# Mutations in a minibinder designed against ArsD

Target, the arsenical resistance operon trans-acting repressor ArsD from Lacticaseibacillus manihotivorans: MKIVSCVPPEEKSPDWPLFQLLATNGAIPSVEFEAIVIRDRNDILRIPNAQVRFEAVHDGLDGFPIVLVDGVIKTRGRLLTGAEYEDLIDGLSIQGA

Starting binder, 63 residues: NRAALREMRRYLRFLRRLIRRLERFYRRNPSPSLRRLIIELKRFYREQWKEYEEEIAEAEAEQ

Here is the predicted structure of the unmutated complex.
């Protein structure tokens, strides 16, 4: 499973530092985390969802952050909550894998 | 305010559960990168707990 958080440059949610810690070191074997801080067109091109790329180009970043799970939009206008992280992680074989 | 304090408590509970789950996984699957993640999450948890205590103190001072 791959979780991608697409964020504006000055994201201030406390959920953002947690995501960055999870994205560091690749420590959870069955879950990949990627952070995309959107500063320019090259960052937009990295976003693994065509609709989200379109929104970033044409509507700006007002609808961000956007979180993608395996390329599918999970949230708009916010990051994942702790409960949502637990649901995604518990739904995977992180336990005892 | 009280809603903010409730959300901070919920987040702290989540962080503690996450750390415990990763510690269980580590015992069965030790690795240096997982060990580092657990250490950093514990540090992050302590920082969030400190923020929560400060919010409690501010709320009490306003009462």
């Amino acid at each position: 499973m791959k979780i991608v958080s697409c964020v504006p440059p000055e994201e201030k949610s406390p959920d953002w530092p947690l995501f960055q810690l999870l994205a560091t070191n690749g420590a959870i074997p069955s879950v990949e985390f990627e952070a995309i801080v959107i500063r320019d067109r090259n960052d937009i091109l990295r976003i693994p969802n065509a609709q989200v790329r379109f929104e970033a180009v044409h509507d700006g970043l007002d609808g961000f952050p956007i979180v993608l799970v395996d390329g599918v939009i999970k949230t708009r206008g916010r990051l994942l909550t702790g409960a949502e992280y637990e649901d995604l992680i518990d739904g995977l074989s992180i336990q005892g894998a | 305010n009280r809603a903010a304090l409730r959300e901070m408590r919920r987040y702290l509970r989540f962080l503690r559960r996450l750390i415990r789950r990763l510690e269980r996984f580590y015992r069965r699957n030790p690795s240096p990168s997982l060990r580092r993640l657990i250490i950093e999450l514990k540090r992050f948890y302590r920082e969030q707990w400190k923020e929560y205590e400060e919010e409690i103190a501010e709320a009490e001072a306003e009462q």

The site on ArsD includes two helical stretches. One presents Pro14, Asp15, Pro17, Leu18, Leu21, Leu22 and Asn25, and the other Gly82, Ala83, Tyr85, Glu86, Ile89, Asp90 and Ser93. Loops contribute Ala27, Pro29 and Thr81.

All structures and outcomes described here are computed, and none is measured experimentally. Each round mutates the parent sequence, meaning the best design so far, and is compared with it. The starting binder has no reliable placement on the target.

## Round 1: Gln48 to Leu

Mutating Gln48 to Leu in the binder's second helix decreases predicted affinity. Neither version is placed reliably, so contacts cannot explain why the more hydrophobic side chain fares worse.

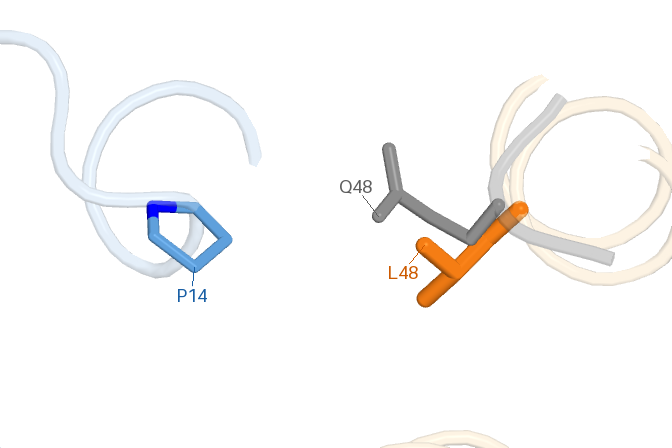
Gln48 to Leu is shown near target Pro14, with the old side chain in gray, the new one in orange and the target in blue. Dashes in these pictures mark polar contacts in a single prediction; the text counts only contacts that most of the models share.

## Round 2: Leu18 to Ala and Phe44 to Trp

With Leu18 to Ala in the binder's first helix and Phe44 to Trp in its second, predicted affinity decreases. One hydrophobic side chain shrinks while another grows, but there is still no dependable complex to interpret. The starting sequence remains the parent.

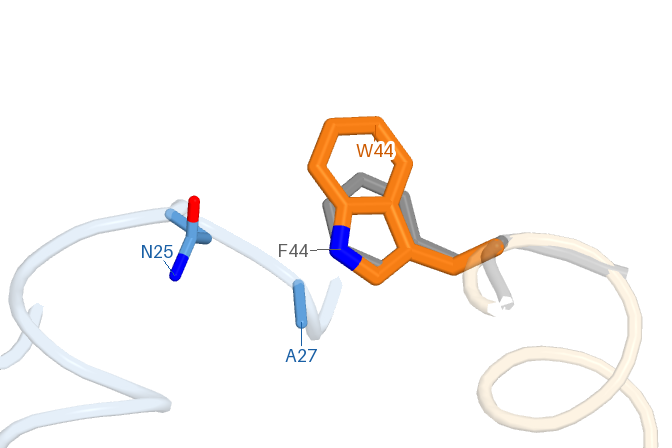
Phe44 to Trp is shown near target Asn25 and Ala27, with the old binder overlaid on the new pose.

## Round 3: Tyr11 to Phe

Tyr11 to Phe, in the first helix, increases predicted affinity. The binder now adopts a defined position, with Phe11 against target Pro14 and Leu18. Removing the hydroxyl probably makes the ring easier to bury on this nonpolar patch. The mutation is carried forward.

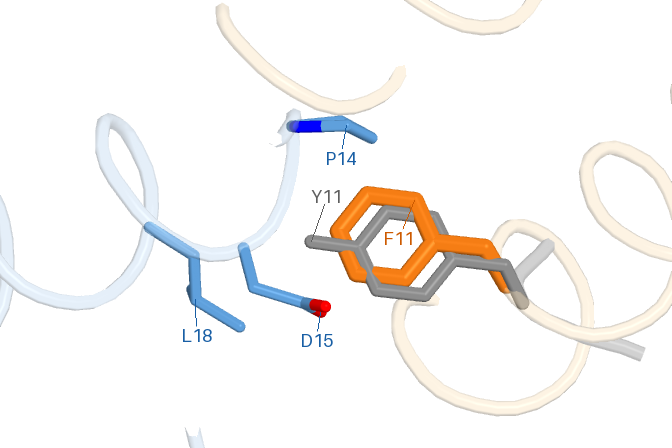
Tyr11 to Phe is shown with target Pro14, Asp15 and Leu18.

## Round 4: Arg17 to Lys, Arg36 to Tyr, Glu40 to Gln and Phe44 to Ile

Combining Arg17 to Lys in the first helix with Arg36 to Tyr, Glu40 to Gln and Phe44 to Ile in the second sharply decreases predicted affinity. In the parent, Arg17 forms a salt bridge with target Glu86, Arg36 grazes target Asn25, Glu40 rests on target Leu21, and Phe44 covers target Pro17, Leu18 and Leu21. The variant cannot be placed reliably, and no single mutation can be blamed.

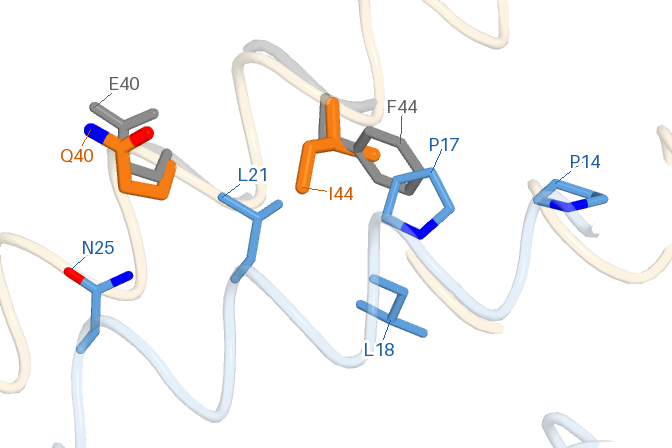
Phe44 to Ile and Glu40 to Gln are overlaid on the parent's pose, near target Pro14, Pro17, Leu18, Leu21 and Asn25.

## Round 5: Phe11 to Tyr and Phe44 to Met

Phe11 to Tyr together with Phe44 to Met brings a large decrease in predicted affinity. Both parent rings lie against the nonpolar surface around target Leu18, and without them the pose becomes uncertain. Reversing round 3 is a plausible cause, although methionine may contribute.

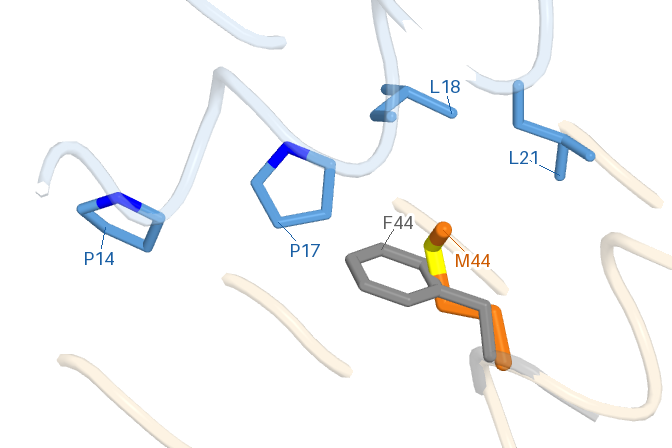
Phe44 to Met is shown with target Pro14, Pro17, Leu18 and Leu21.

## Round 6: Ser33 to Ala and Glu58 to Arg

When the second helix takes Ser33 to Ala and Glu58 to Arg, predicted affinity increases. Binder residue 33 touches target Ala27 before and after, while residue 58 makes no lasting contact. Alanine may better match its nonpolar neighbor, or added positive charge may suit the acidic site, but the contacts do not settle this. Both mutations enter the parent sequence.

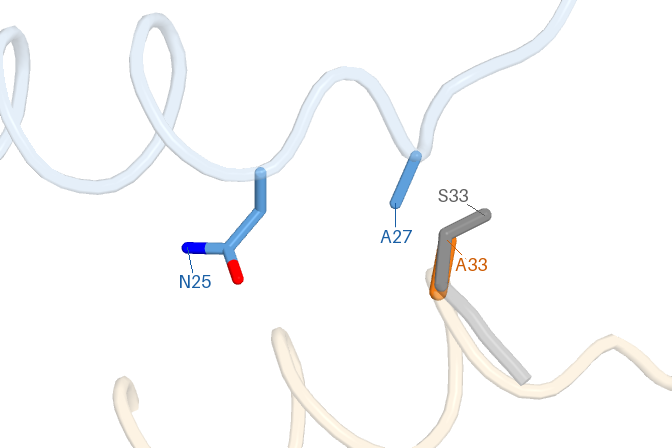
Ser33 to Ala is shown beside target Asn25 and Ala27.

## Round 7: Phe11 to Ser and Leu18 to Thr

Phe11 to Ser and Leu18 to Thr, both in the binder's first helix, greatly decrease predicted affinity. The parent's Phe11 contacts target Pro14, Asp15 and Leu18, and its own Leu18 brushes target Leu18 and Ile89. The variant has no settled pose, probably because small polar side chains cannot cover these largely hydrophobic surfaces.

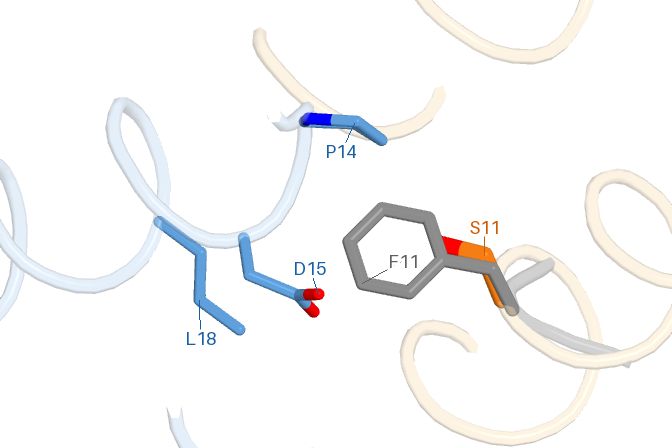
Phe11 to Ser is overlaid on the parent's pose, near target Pro14, Asp15 and Leu18.

## Round 8: Phe14 to Asp and Glu40 to Gln

Phe14 to Asp in the first helix and Glu40 to Gln in the second greatly increase predicted affinity. Phe14 lies against target Leu18, Gly82, Tyr85 and Glu86, whereas the smaller Asp14 sits on target Gly82 and Ala83. Binder residue 40 stays on target Leu21.

Nearby, binder Arg10 gains a salt bridge with target Asp15 and a contact with target Thr81. Binder Leu18 reaches target Leu22, and binder Leu15 leaves target Leu18. Removing the ring may let the helix settle differently, and a carboxylate may suit the start of a target helix, where backbone amides are exposed. Neither mutation is tested alone, and both are kept.

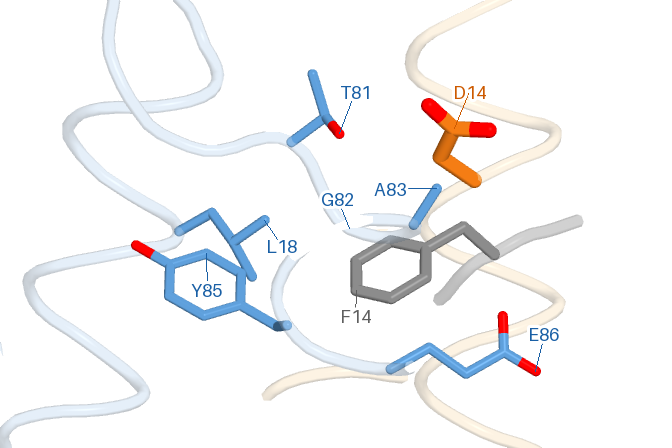
Phe14 to Asp is shown with target Leu18, Thr81, Gly82, Ala83, Tyr85 and Glu86.

## Round 9: Phe11 to Tyr and Leu22 to Phe

With Phe11 to Tyr and Leu22 to Phe in the binder's first helix, predicted affinity decreases steeply. Tyr11 hydrogen bonds to target Asp15 but loses target Leu18, and binder Arg10 loses both its partners. Binder residue 22, previously touching only target Ile28, also reaches target Leu22 and Ile89. The new contacts do not rescue the variant. Poorer burial of tyrosine would fit rounds 3 and 5, though the bulk of Phe22 may also matter.

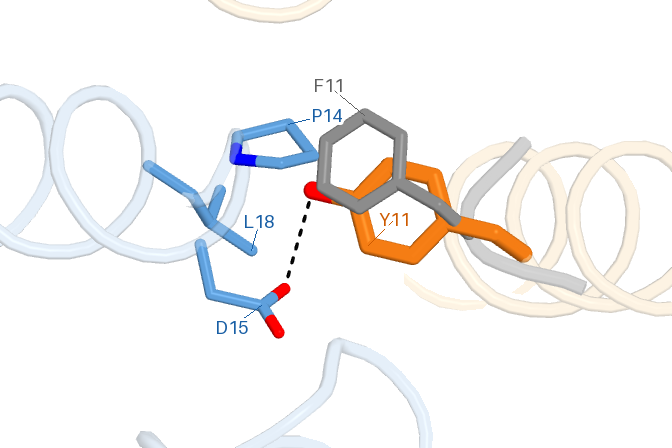
Phe11 to Tyr is shown with target Pro14, Asp15 and Leu18.

## Round 10: Arg10 to Gln and Phe44 to His

Pairing Arg10 to Gln with Phe44 to His decreases predicted affinity. Neutral Gln10 gives up the salt bridge with target Asp15 and the contact with target Thr81. His44 hydrogen bonds to the backbone of target Pro14 and keeps target Pro17 and Leu21, but both it and binder Phe11 lose target Leu18. Reduced hydrophobic cover may be the cost, although the two mutations are not separated.

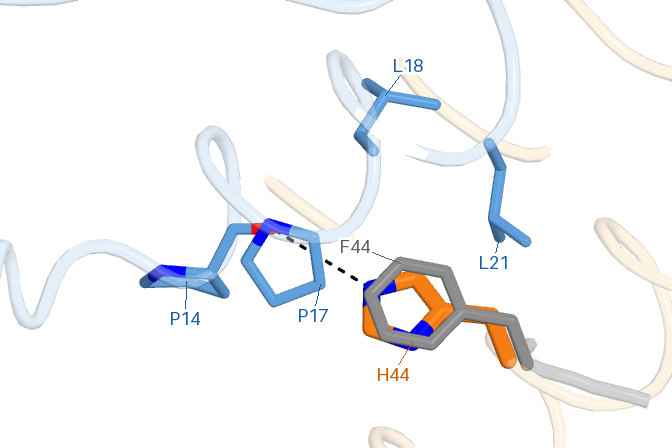
Phe44 to His is shown with target Pro14, Pro17, Leu18 and Leu21.

## Round 11: Glu7 to Asp

Glu7 to Asp, in the first helix, leaves predicted affinity essentially unchanged. Neither acid contacts the target consistently. Binder Arg10 loses target Asp15 and Thr81, and binder Phe11 loses target Leu18, suggesting that these particular contacts are dispensable here. The parent is retained.

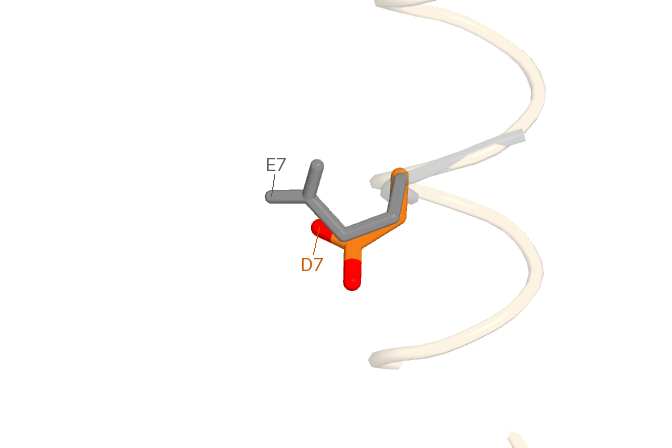
Glu7 to Asp is shown with no target residue near enough to draw.

## Round 12: Ala4 to Lys and Phe44 to Leu

After Ala4 to Lys and Phe44 to Leu, predicted affinity holds about level. Residue 4, in the binder's first helix, stays off the interface. Leu44 covers target Pro17, Leu18 and Leu21 as the ring does, so an aliphatic side chain appears sufficient. Binder Leu37 and Gln40 gain contacts with target Asn25, without net benefit. Neither mutation is kept.

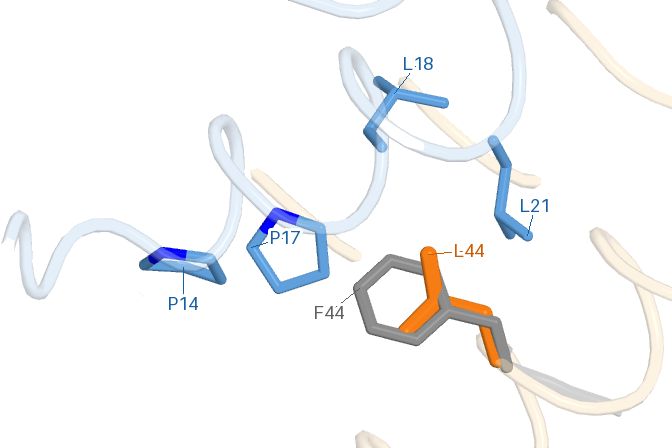
Phe44 to Leu is shown with target Pro14, Pro17, Leu18 and Leu21.

## Round 13: Phe25 to Leu and Leu37 to Met

Phe25 to Leu in the first helix and Leu37 to Met in the second make little difference to predicted affinity. Binder residue 25 trades target Pro29 for Ile94, while residue 37 keeps target Leu22, Ala27 and Ile28 but loses target Leu21. This region seems to tolerate exchanges between hydrophobic side chains. The parent stays the same.

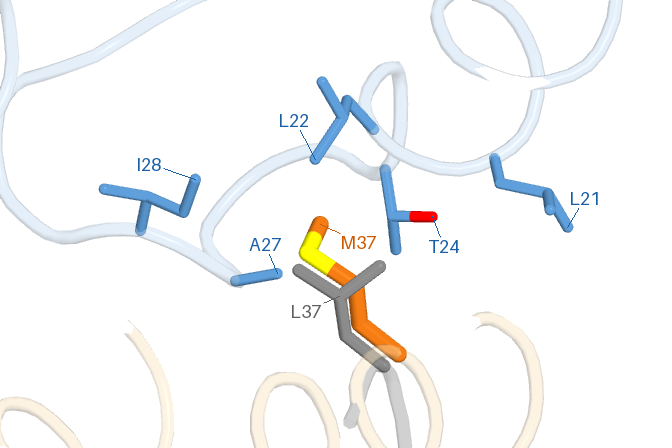
Leu37 to Met is shown with target Leu21, Leu22, Thr24, Ala27 and Ile28.

## Round 14: Leu18 to Tyr and Ala33 to Phe

Mutating binder Leu18 to Tyr and Ala33 to Phe decreases predicted affinity substantially. The parent's Leu18 fits against target Leu22, Gly82 and Tyr85, and its Ala33 meets target Ala27. The variant lacks a trustworthy pose, and either ring may be too large for its space.

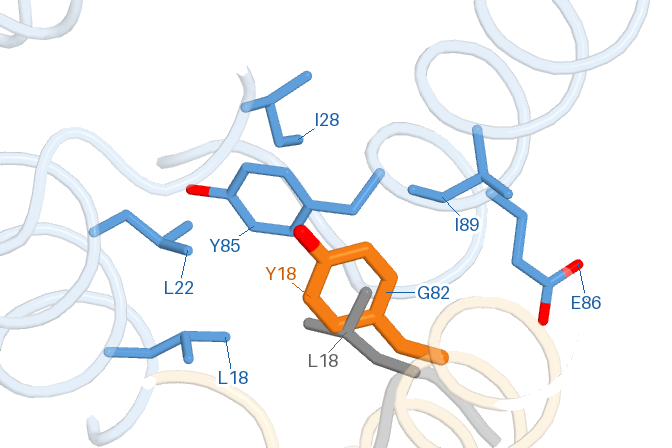
Binder Leu18 to Tyr is shown with target Leu18, Leu22, Ile28, Gly82, Tyr85, Glu86 and Ile89.

## Round 15: Asp14 to Glu, Arg17 to Gln, Arg24 to Met and Gln48 to Met

With Asp14 to Glu, Arg17 to Gln, Arg24 to Met and Gln48 to Met, predicted affinity is about the same. Glu14 keeps target Gly82 and Ala83 and adds a hydrogen bond to target Thr81, while Gln17 loses the salt bridge with target Glu86. Binder residues 24 and 48 are marginal to the interface in both versions. The gain and loss may cancel, or each may be small. None of the four is adopted.

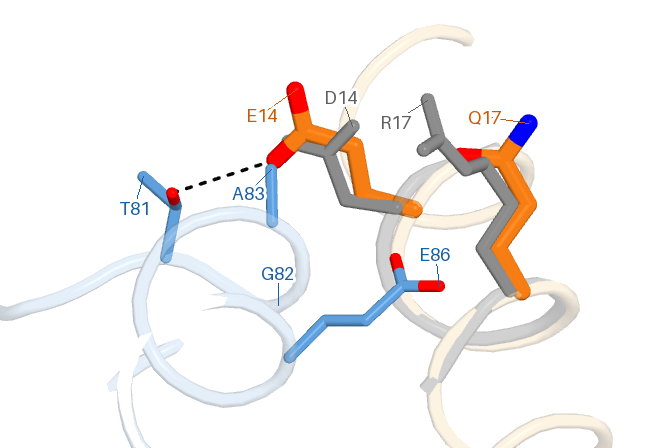
Asp14 to Glu and Arg17 to Gln are shown with target Thr81, Gly82, Ala83 and Glu86.

## Round 16: Phe44 to Leu

On its own, Phe44 to Leu has no appreciable effect on predicted affinity. Contacts with target Pro17, Leu18 and Leu21 persist, suggesting that this patch does not need an aromatic ring. Binder Leu18 loses target Leu22 at no evident cost. The parent keeps Phe44.

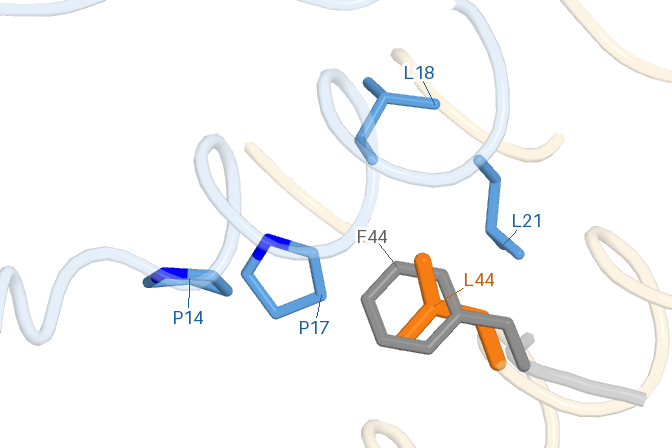
Phe44 to Leu is shown beside target Pro14, Pro17, Leu18 and Leu21.

## Round 17: Leu18 to Ala

Binder Leu18 to Ala, alone, causes a large decrease in predicted affinity. Leucine spans target Leu22, Gly82 and Tyr85, but alanine reaches only Gly82. Binder Leu37 also shifts from target Leu21 to Asn25, to which binder Gln40 now hydrogen bonds. Since round 16 loses target Leu22 harmlessly, the likelier cause is the gap left beside target Tyr85.

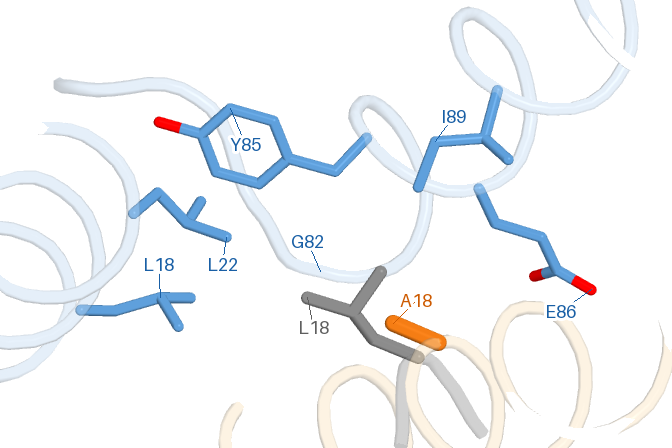
Binder Leu18 to Ala is shown with target Leu18, Leu22, Gly82, Tyr85, Glu86 and Ile89.

## Round 18: Asn1 to Ser, Leu34 to Asn, Phe44 to Leu and Trp49 to Glu

Asn1 to Ser at the amino terminus, with Leu34 to Asn, Phe44 to Leu and Trp49 to Glu in the second helix, increases predicted affinity. Leu44 keeps the ring's partners, binder residue 34 loses a faint contact with target Ala27, and residues 1 and 49 remain off the interface.

Elsewhere, binder Arg21 gains a hydrogen bond to target Ser93, binder Phe25 reaches target Ile89, and binder Leu18 exchanges target Leu22 for target Leu18. Binder Leu22 and Ala33 leave target Ile28 and Ala27, respectively. Phe44 to Leu is neutral alone, so the other mutations probably contribute, perhaps by adjusting how the helices sit. All four are kept.

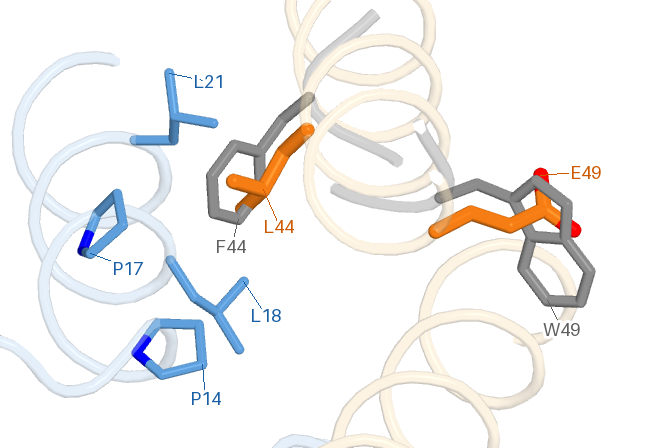
Phe44 to Leu and Trp49 to Glu are shown with target Pro14, Pro17, Leu18 and Leu21.

## The resulting design

Round 18 gives the best design, which combines the mutations of rounds 3, 6, 8 and 18. Its predicted affinity is far above that of the start, and its interface is modelled with confidence.

Final binder: SRAALREMRRFLRDLRRLIRRLERFYRRNPSPANRRLIIQLKRLYREQEKEYEEEIARAEAEQ

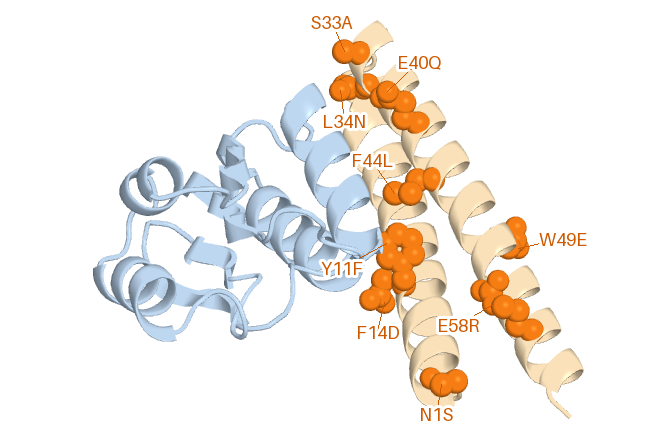
The final complex is shown with the target in pale blue, the binder in pale orange and side chains that differ from the start as orange spheres.

## What ArsD wants from a binder

The predictions favor a hydrophobic center in which binder positions 11, 18 and 44 surround target Leu18. They prefer phenylalanine at 11, against target Pro14, and leucine at 18, against target Gly82 and Tyr85. Position 44 accepts leucine or phenylalanine over target Pro17 and Leu21. Binder Leu22 and Phe25 extend the nonpolar surface to target Ile89, and binder Leu37 and Leu41 help cover target Leu21.

Around this center, the favored design is polar. It has an acid at position 14 beside target Gly82 and Ala83, introduced together with Gln40, which hydrogen bonds to target Asn25. Binder Arg10, Arg17 and Arg21 pair with target Asp15, Glu86 and Asp90, respectively, although the first two bridges each disappear in a variant with unchanged predicted affinity.

The predictions most clearly disfavor tyrosine at 11 and alanine at 18. Serine at 11, threonine or tyrosine at 18, and tryptophan, isoleucine, methionine or histidine at 44 appear only in unfavorable combinations, so the case against each is less certain. Variants that gain a hydrogen bond while giving up central hydrophobic packing have lower predicted affinity.